Mutations in an antibody Fv against a DUF5133 domain-containing protein

The target is a DUF5133 domain-containing protein: MLGPDPKVVRQLLTRYATLRIAQAERHSPAAARELQDVSDTLCMMMGTPRVHDAIARGDALLARTRPATDRADGGSDLPLAV

The starting Fv, numbered sequentially along its heavy (H:) and light (L:) chains: VH: QVQLQESGPGLVKPSETLSLTCTVSGFPVSGGLWHWVRQAPGKGLEWLGVILRSELTNYNTPFTSRLTISVDTSKNQFSLKLSSVTAADTAVYYCARNVDNALEHWGQGTLVTVSS VL: EIVLTQSPDFQSVTPKEKVTITCRASQSIRDDLHWYQQKPDQSPKLLIKHASTLESGIPSRFSGSGSGTDFTLTINSLEAEDAATYYCQQVRARPLTFGQGTKLEIK

This is the structural model for those sequences.
């Protein structure tokens, strides 16, 4: 079986970070529910029951699969952790 | 409140395909993590597999060649197909939703009997 | 594959007694273990998450403990409605696995 699609992993990590920021600014029951679902999706996809471990595995996968054309001069392509 | 209900034929002939559907109420099937679990009569629980994001699947090892889990977002349903069944596949089949890595919501279960 | 072995397989118990059920994992699963209750002809019901966190709506007479390989479900004062089969489940690694079950009956 192929591993998780890096595009999907990047979308989920980005969505996770966006929802965390939004919840820190203003609590929303709908956003809290989506955050739980994104967290559960990351955990299942990365094969770990802990979201922090899932984020670390997702970040590592993205670091291994970074397209060469995404390297800007002097730039970093590392995803945000949260 | 999230509710799950299994449906499908209660009797399947050996060598044919067992096909079940789980209808989800109160939550979009595209956003959840959806499991199938079975229980042979008088026996324990056996995890079959999971689908998430309508397309990403993980199956228990003995079933990888026979099991397909899929989602129909237009009907808010997910489904199980198990090919080449034998009497050993006779069981109550449960659909369930994963929350916080635990199976918090379960359907009521449906008995499927594999017999000539 | 992580094997969960429950003990005992069966126990006949008296109401008001303290009941202890154990679950042993074939390798460390930290606290990534859940407990379910299944009454006759019913679906399983989640009781305890992450070894020790009581699920909302579950009576406080239920508690869970343990980490690593040895886990315990405790019912402090058994009631008649607690007659059921109890399963542990590990979620540390795929495939997800259940213990073989422990059946409690009331004397």
């Amino acid at each position: 079986m192929l591993g998780p699609d890096p595009k999907v992993v990047r979308q989920l990590l980005t969505r996770y970070a966006t929802l965390r920021i939004a919840q820190a600014e203003r609590h929303s029951p709908a956003a809290a529910r989506e955050l739980q679902d994104v967290s559960d999706t990351l955990c299942m996809m990365m094969g770990t029951p802990r979201v922090h471990d899932a984020i670390a595995r997702g970040d590592a996968l993205l670091a291994r699969t970074r397209p060469a054309t995404d390297r800007a001069d002097g730039g970093s392509d590392l995803p945000l952790a949260v | 409140q999230v509710q799950l209900q299994e449906s499908g034929p209660g009797l399947v002939k050996p060598s044919e395909t067992l096909s079940l559907t789980c209808t989800v109420s109160g939550f979009p099937v595209s956003g959840g993590l959806w499991h199938w679990v079975r229980q042979a009569p008088g026996k324990g629980l056996e995890w079959l597999g999971v689908i998430l994001r309508s397309e990403l699947t993980n199956y228990n090892t003995p079933f990888t060649s026979r099991l397909t889990i899929s989602v129909d977002t237009s009907k808010n349903q997910f489904s199980l197909k198990l090919s080449s069944v034998t009497a050993a596949d006779t069981a109550v089949y449960y659909c369930a939703r994963n929350v916080d890595n635990a199976l918090e919501h379960w359907g009521q279960g449906t008995l499927v009997t594999v017999s000539s | 594959e992580i094997v969960l072995t429950q003990s005992p397989d069966f126990q006949s118990v008296t109401p008001k007694e303290k009941v202890t059920i154990t679950c042993r994992a074939s390798q460390s699963i930290r606290d990534d273990l859940h407990w379910y209750q299944q009454k006759p002809d019913q679906s399983p019901k989640l009781l305890i998450k992450h070894a020790s966190t009581l699920e909302s709506g579950i009576p406080s007479r239920f508690s869970g403990s343990g980490s690593g390989t040895d886990f315990t479900l405790t019912i402090n004062s058994l009631e008649a409605e607690d007659a059921a089969t109890y399963y542990c489940q590990q979620v540390r690694a795929r495939p997800l696995t259940f213990g073989q079950g422990t059946k409690l009956e009331i004397k």

All structures and binding effects here are predictions from computer-built interfaces, not measurements.

Round 1. Is this binder improved by H:N98T/L:R30Y?

Prediction: It appears not; binding worsens. H:N98 in CDR-H3 only grazes target D40 and M44, while L:R30 in CDR-L1 forms a salt bridge with target D53 and lies near the like-charged R50. The variant cannot be placed reliably on the target, so its contacts are unknown, and neither mutation is kept.

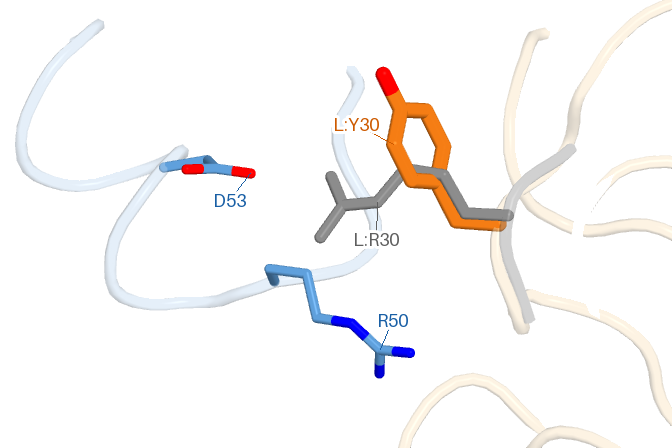
L:R30Y, overlaid on the earlier pose, with the old side chain gray, the new one orange and target R50 and D53 blue. Only one of the repeated predictions is pictured each time, with dashes for its possible hydrogen bonds; the text counts only contacts that most of the models share.

Round 2. Does L:R30Y alone weaken or strengthen the starting design's grip?

Prediction: It weakens it. Tyrosine cannot replace the salt bridge to target D53, which may matter in this background, though the variant's pose is too uncertain to tell. The arginine stays.

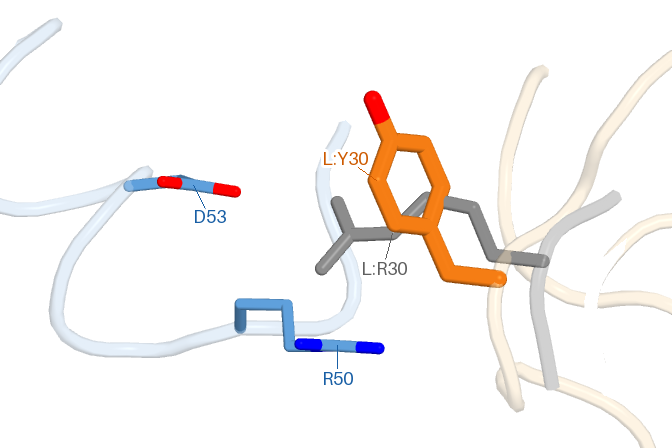
L:R30Y beside target R50 and D53.

Round 3. Briefly, what does H:R53T/H:D100E do to binding?

Prediction: It impairs it. H:R53 in CDR-H2 rests against target V8 and T41, and H:D100 in CDR-H3 makes a backbone hydrogen bond to target D40 despite their shared charge. No dependable pose emerges, but threonine may lack the necessary reach, and glutamate keeps the negative charge. Both are dropped.

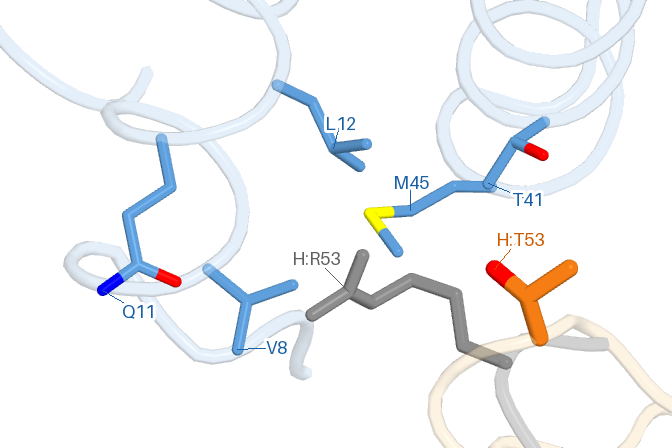
H:R53T with target V8, Q11, L12, T41 and M45.

Round 4. Is the binder weaker or stronger with L:D32N?

Prediction: Weaker. L:D32 in CDR-L1 sits against P49 in a target loop and forms a salt bridge with the adjacent R50. Asparagine is similar in size but neutral, so lost charge pairing is the likely cause, although the new contacts are unresolved. The aspartate is retained.

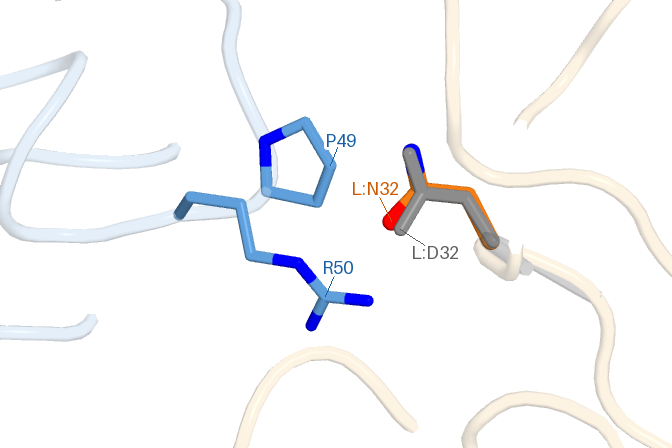
L:D32N, overlaid on the earlier pose, with target P49 and R50.

Round 5. What is the expected affinity change for H:L33Q?

Prediction: A decrease. H:L33 in CDR-H1 lies across D40, T41 and M44 of a target helix. Polar glutamine probably suits this patch less well than leucine, but there is no trustworthy pose to confirm it. The mutation is discarded.

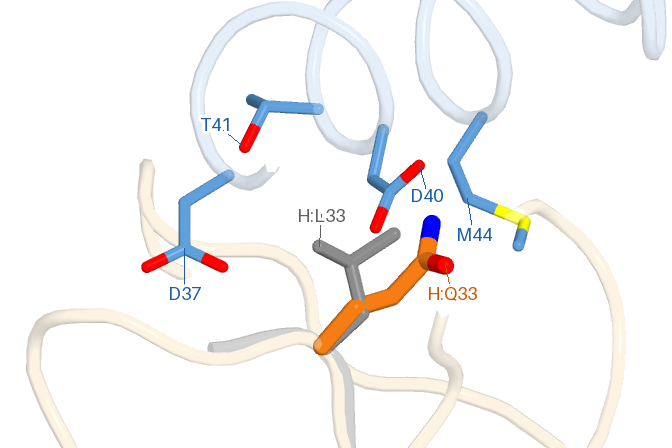
H:L33Q, overlaid on the earlier pose, with target D37, D40, T41 and M44.

Round 6. Would you expect H:D100N/L:R30E to help the binder engage the target?

Prediction: No, it should hinder engagement. On paper, the pair relieves repulsion between H:D100 and target D40, and between L:R30 and target R50. However, it also swaps the salt-bridge partner of target D53 for an acid, which may cost more. The binding mode is uncertain, and neither mutation is kept.

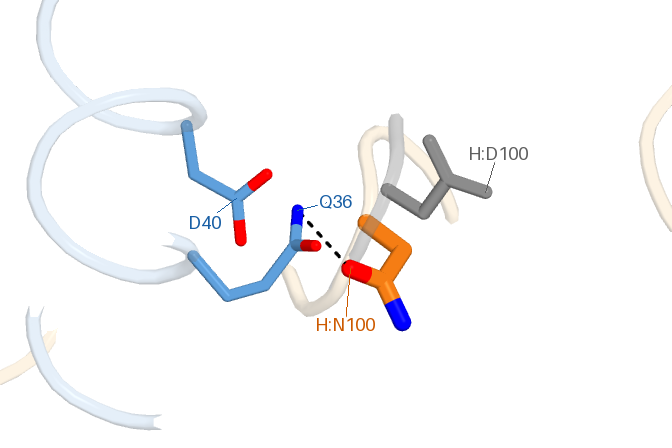
H:D100N near target Q36 and D40.

Round 7. Is the binder improved by H:N101G/L:D32F?

Prediction: It appears not; binding worsens. H:N101 in CDR-H3 touches target P49 and hydrogen-bonds to its backbone. Glycine has no side chain to offer, and phenylalanine cannot reproduce the L:D32 salt bridge to target R50. Without a settled pose, either loss could be responsible. The pair is set aside.

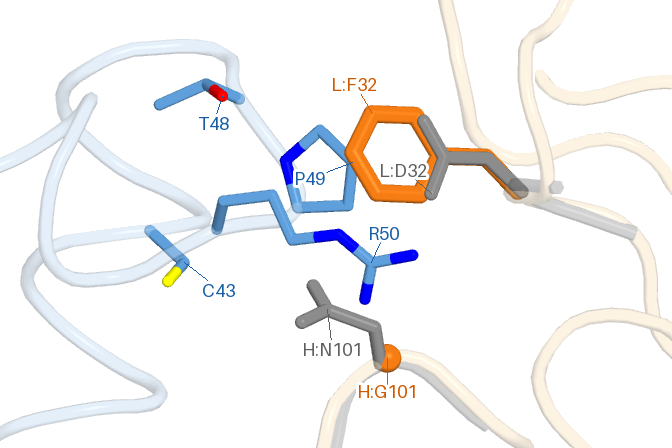
H:N101G/L:D32F, overlaid on the earlier pose, with target C43, T48, P49 and R50.

Round 8. Does H:N101D/L:D31I weaken or strengthen the grip?

Prediction: It weakens it. Aspartate lacks the amide donor that H:N101 presumably offers the backbone of target P49, and isoleucine gives up the salt bridge from L:D31 in CDR-L1 to target R50. Either could explain the result, but the variant has no reliable placement. The starting sequence remains the best design so far.

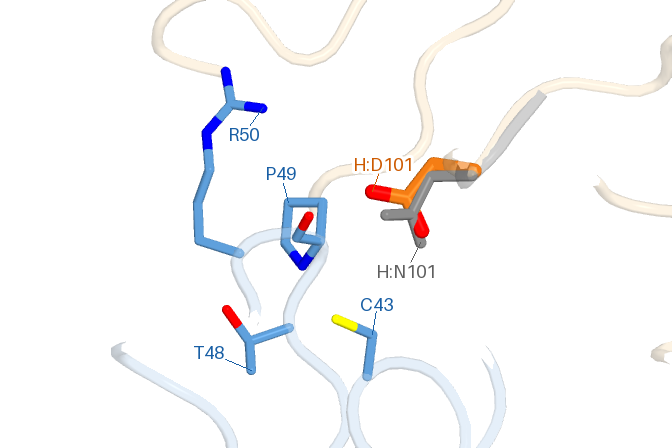
H:N101D, overlaid on the earlier pose, with target C43, T48, P49 and R50.

Round 9. Briefly, how does H:G31Y/H:N58Y affect binding?

Prediction: It improves it. In CDR-H1, H:G31 hardly reaches target D37, whereas H:Y31 leans against it. In CDR-H2, H:N58 has no consistent contact, whereas H:Y58 covers target M44 and M45, whose nonpolar, sulfur-containing side chains suit an aromatic ring.

Nearby contacts also rearrange. Target D37 gains a backbone hydrogen bond from H:G32 and switches its salt bridge from H:R97 to H:R53, which leaves target V8. Fuller coverage of the helix plausibly explains the gain, though neither tyrosine can be credited alone. This becomes the best design so far.

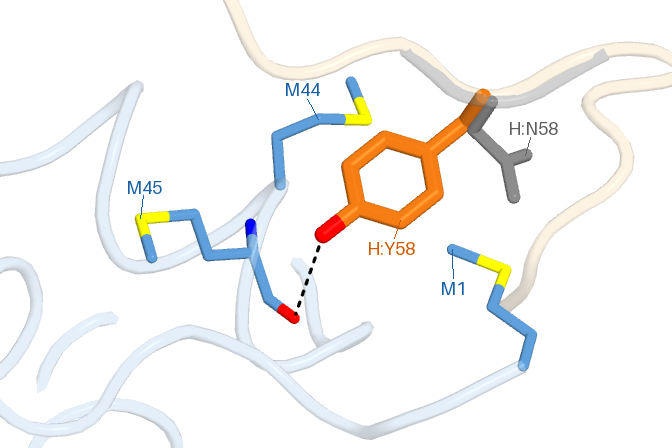
H:N58Y with target M1, M44 and M45.

Round 10. Is this new design weaker or stronger with L:R30Y?

Prediction: Stronger. L:R30 pairs with target D53 but also presses against the like-charged R50, while L:Y30 only brushes R50. Elsewhere, H:L52 gains contact with target M45, and L:R92 comes near target R50, adding a different like-charge pairing.

The same mutation is unfavorable in round 2, so its effect depends on the background. Perhaps, with the heavy chain better seated, easing repulsion at this position outweighs losing the salt bridge. L:R30Y is carried forward.

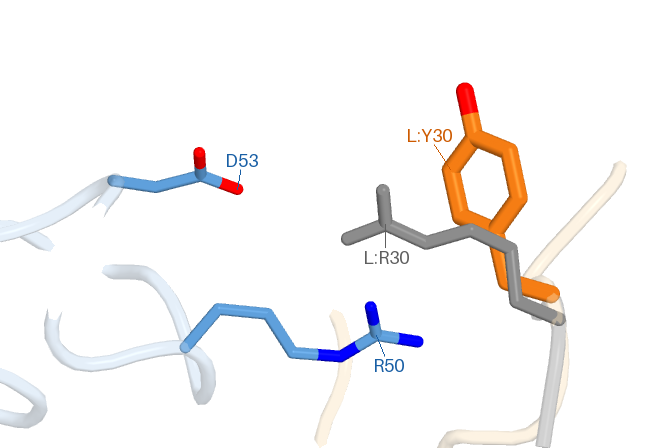
L:R30Y with target R50 and D53.

Round 11. What affinity change is expected for L:D32F?

Prediction: A large decrease. L:F32 lies against target P49 and R50, but the aspartate's salt bridge to R50 is gone. Losing the like-charge approach of L:R92 to target R50 does not compensate. Together with round 4, this suggests that the position needs a negative charge, so L:D32 stays.

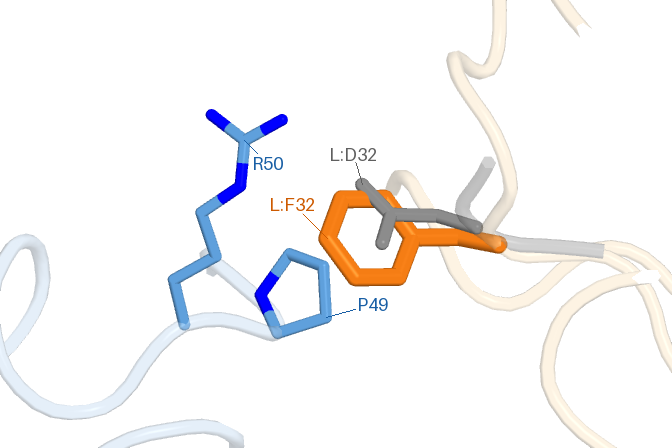
L:D32F with target P49 and R50.

Round 12. Would you expect H:V99I to help engagement?

Prediction: No, engagement seems unaffected. Valine and isoleucine at this CDR-H3 position both merely skim target Q36 and D40, so the extra carbon apparently finds little to contact. The valine is retained.

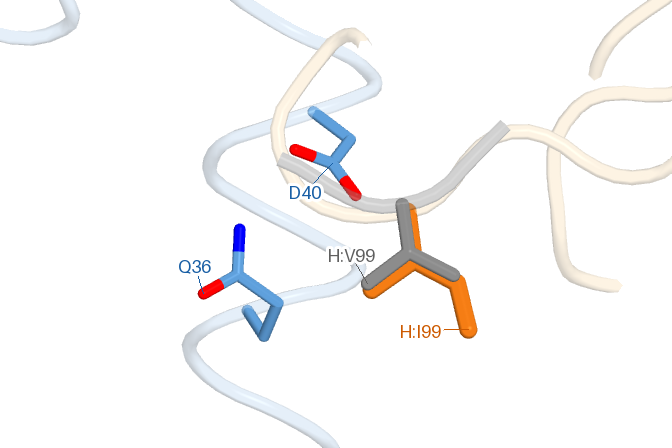
H:V99I near target Q36 and D40.

Round 13. Is the binder improved by H:Y31E/H:R53W?

Prediction: It appears not; binding worsens sharply. H:Y31, by now only lightly touching target D37, becomes an acid beside that acid. H:W53 preserves the arginine's contacts with target L12 and T41 but loses its salt bridge to D37. Although H:R97 pairs with target D37 again, both mutations probably spoil the local charge balance, in unknown proportions. Neither is kept.

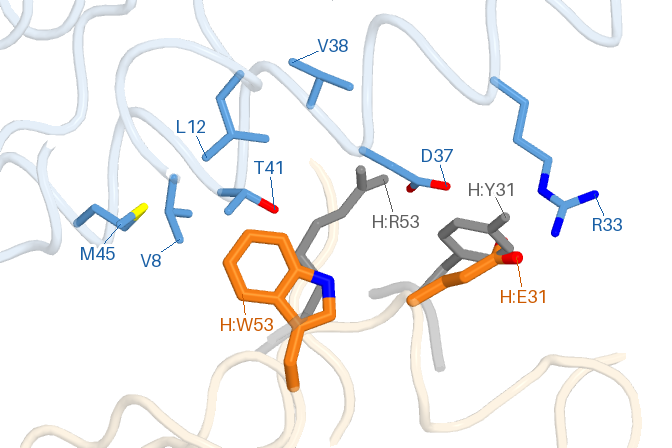
H:Y31E/H:R53W with target V8, L12, R33, D37, V38, T41 and M45.

Round 14. Does H:Y58M/L:R92Y weaken or strengthen the grip?

Prediction: It weakens it. H:M58 still meets target M44 and M45. In CDR-L3, L:Y92 removes a positive charge near target R50 and R57 but makes only glancing contact with G47, P49 and R50, while L:R94 stops resting on target M44. The contacts do not clearly explain the decline, though poorer packing around the target methionines is possible. Both mutations are dropped.

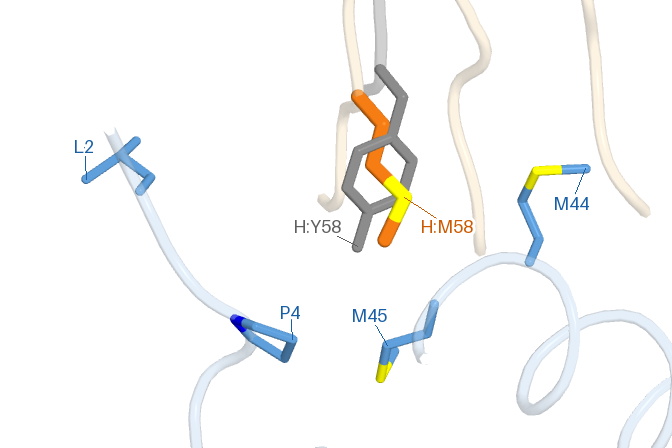
H:Y58M with target L2, P4, M44 and M45.

Round 15. Briefly, what does H:N98T/L:L96M do to binding?

Prediction: It improves it. H:T98 settles against target D40, which the asparagine scarcely reaches, while L:M96 in CDR-L3, like the leucine before it, only grazes target M44. H:N101 gains a backbone hydrogen bond to target D40, and H:L52 loses contact with target T41. A closer fit around D40 is a reasonable explanation, but neither mutation is tested alone. Both are kept.

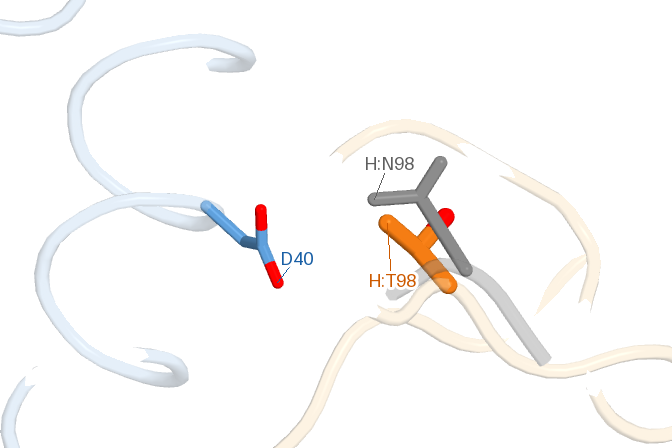
H:N98T beside target D40.

The best design overall carries H:G31Y/H:N58Y/H:N98T/L:R30Y/L:L96M. Its interface is modelled with confidence, and it is predicted to bind far better than the start.

Its sequence: VH: QVQLQESGPGLVKPSETLSLTCTVSGFPVSYGLWHWVRQAPGKGLEWLGVILRSELTYYNTPFTSRLTISVDTSKNQFSLKLSSVTAADTAVYYCARTVDNALEHWGQGTLVTVSS VL: EIVLTQSPDFQSVTPKEKVTITCRASQSIYDDLHWYQQKPDQSPKLLIKHASTLESGIPSRFSGSGSGTDFTLTINSLEAEDAATYYCQQVRARPMTFGQGTKLEIK

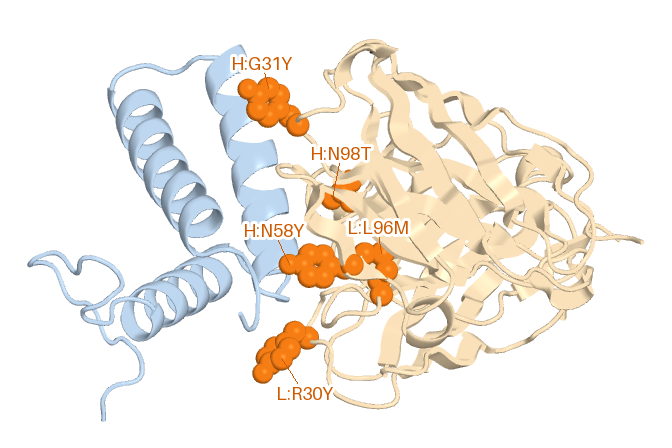
The whole final complex, with the target pale blue, the binder pale orange and side chains that differ from the start as orange spheres.

The predictions favor a binder that covers target M44 and M45 with nonpolar and aromatic side chains, supplied here by H:L33, H:V50, H:L52, H:L56 and H:Y58. Hydrogen bonds from H:Y58 and L:R94 reach the backbone of those methionines. The acidic part of the helix appears to prefer a long, positive side chain, H:R53, paired with target D37, and a compact one, H:T98, against target D40. Backbone hydrogen bonds from H:G32, H:D100 and H:N101 complete this patch.

At the target loop, the predictions favor the amide of H:N101 beside P49 and the acids L:D31 and L:D32 beside R50, with the clearest evidence for L:D32. They argue against removing that charge or replacing H:L33 with polar glutamine and, less directly, against putting an acid beside target D37 while removing its arginine partner. L:Y30 is favored only once the two heavy-chain tyrosines are present, so that position is best judged together with the rest of the interface.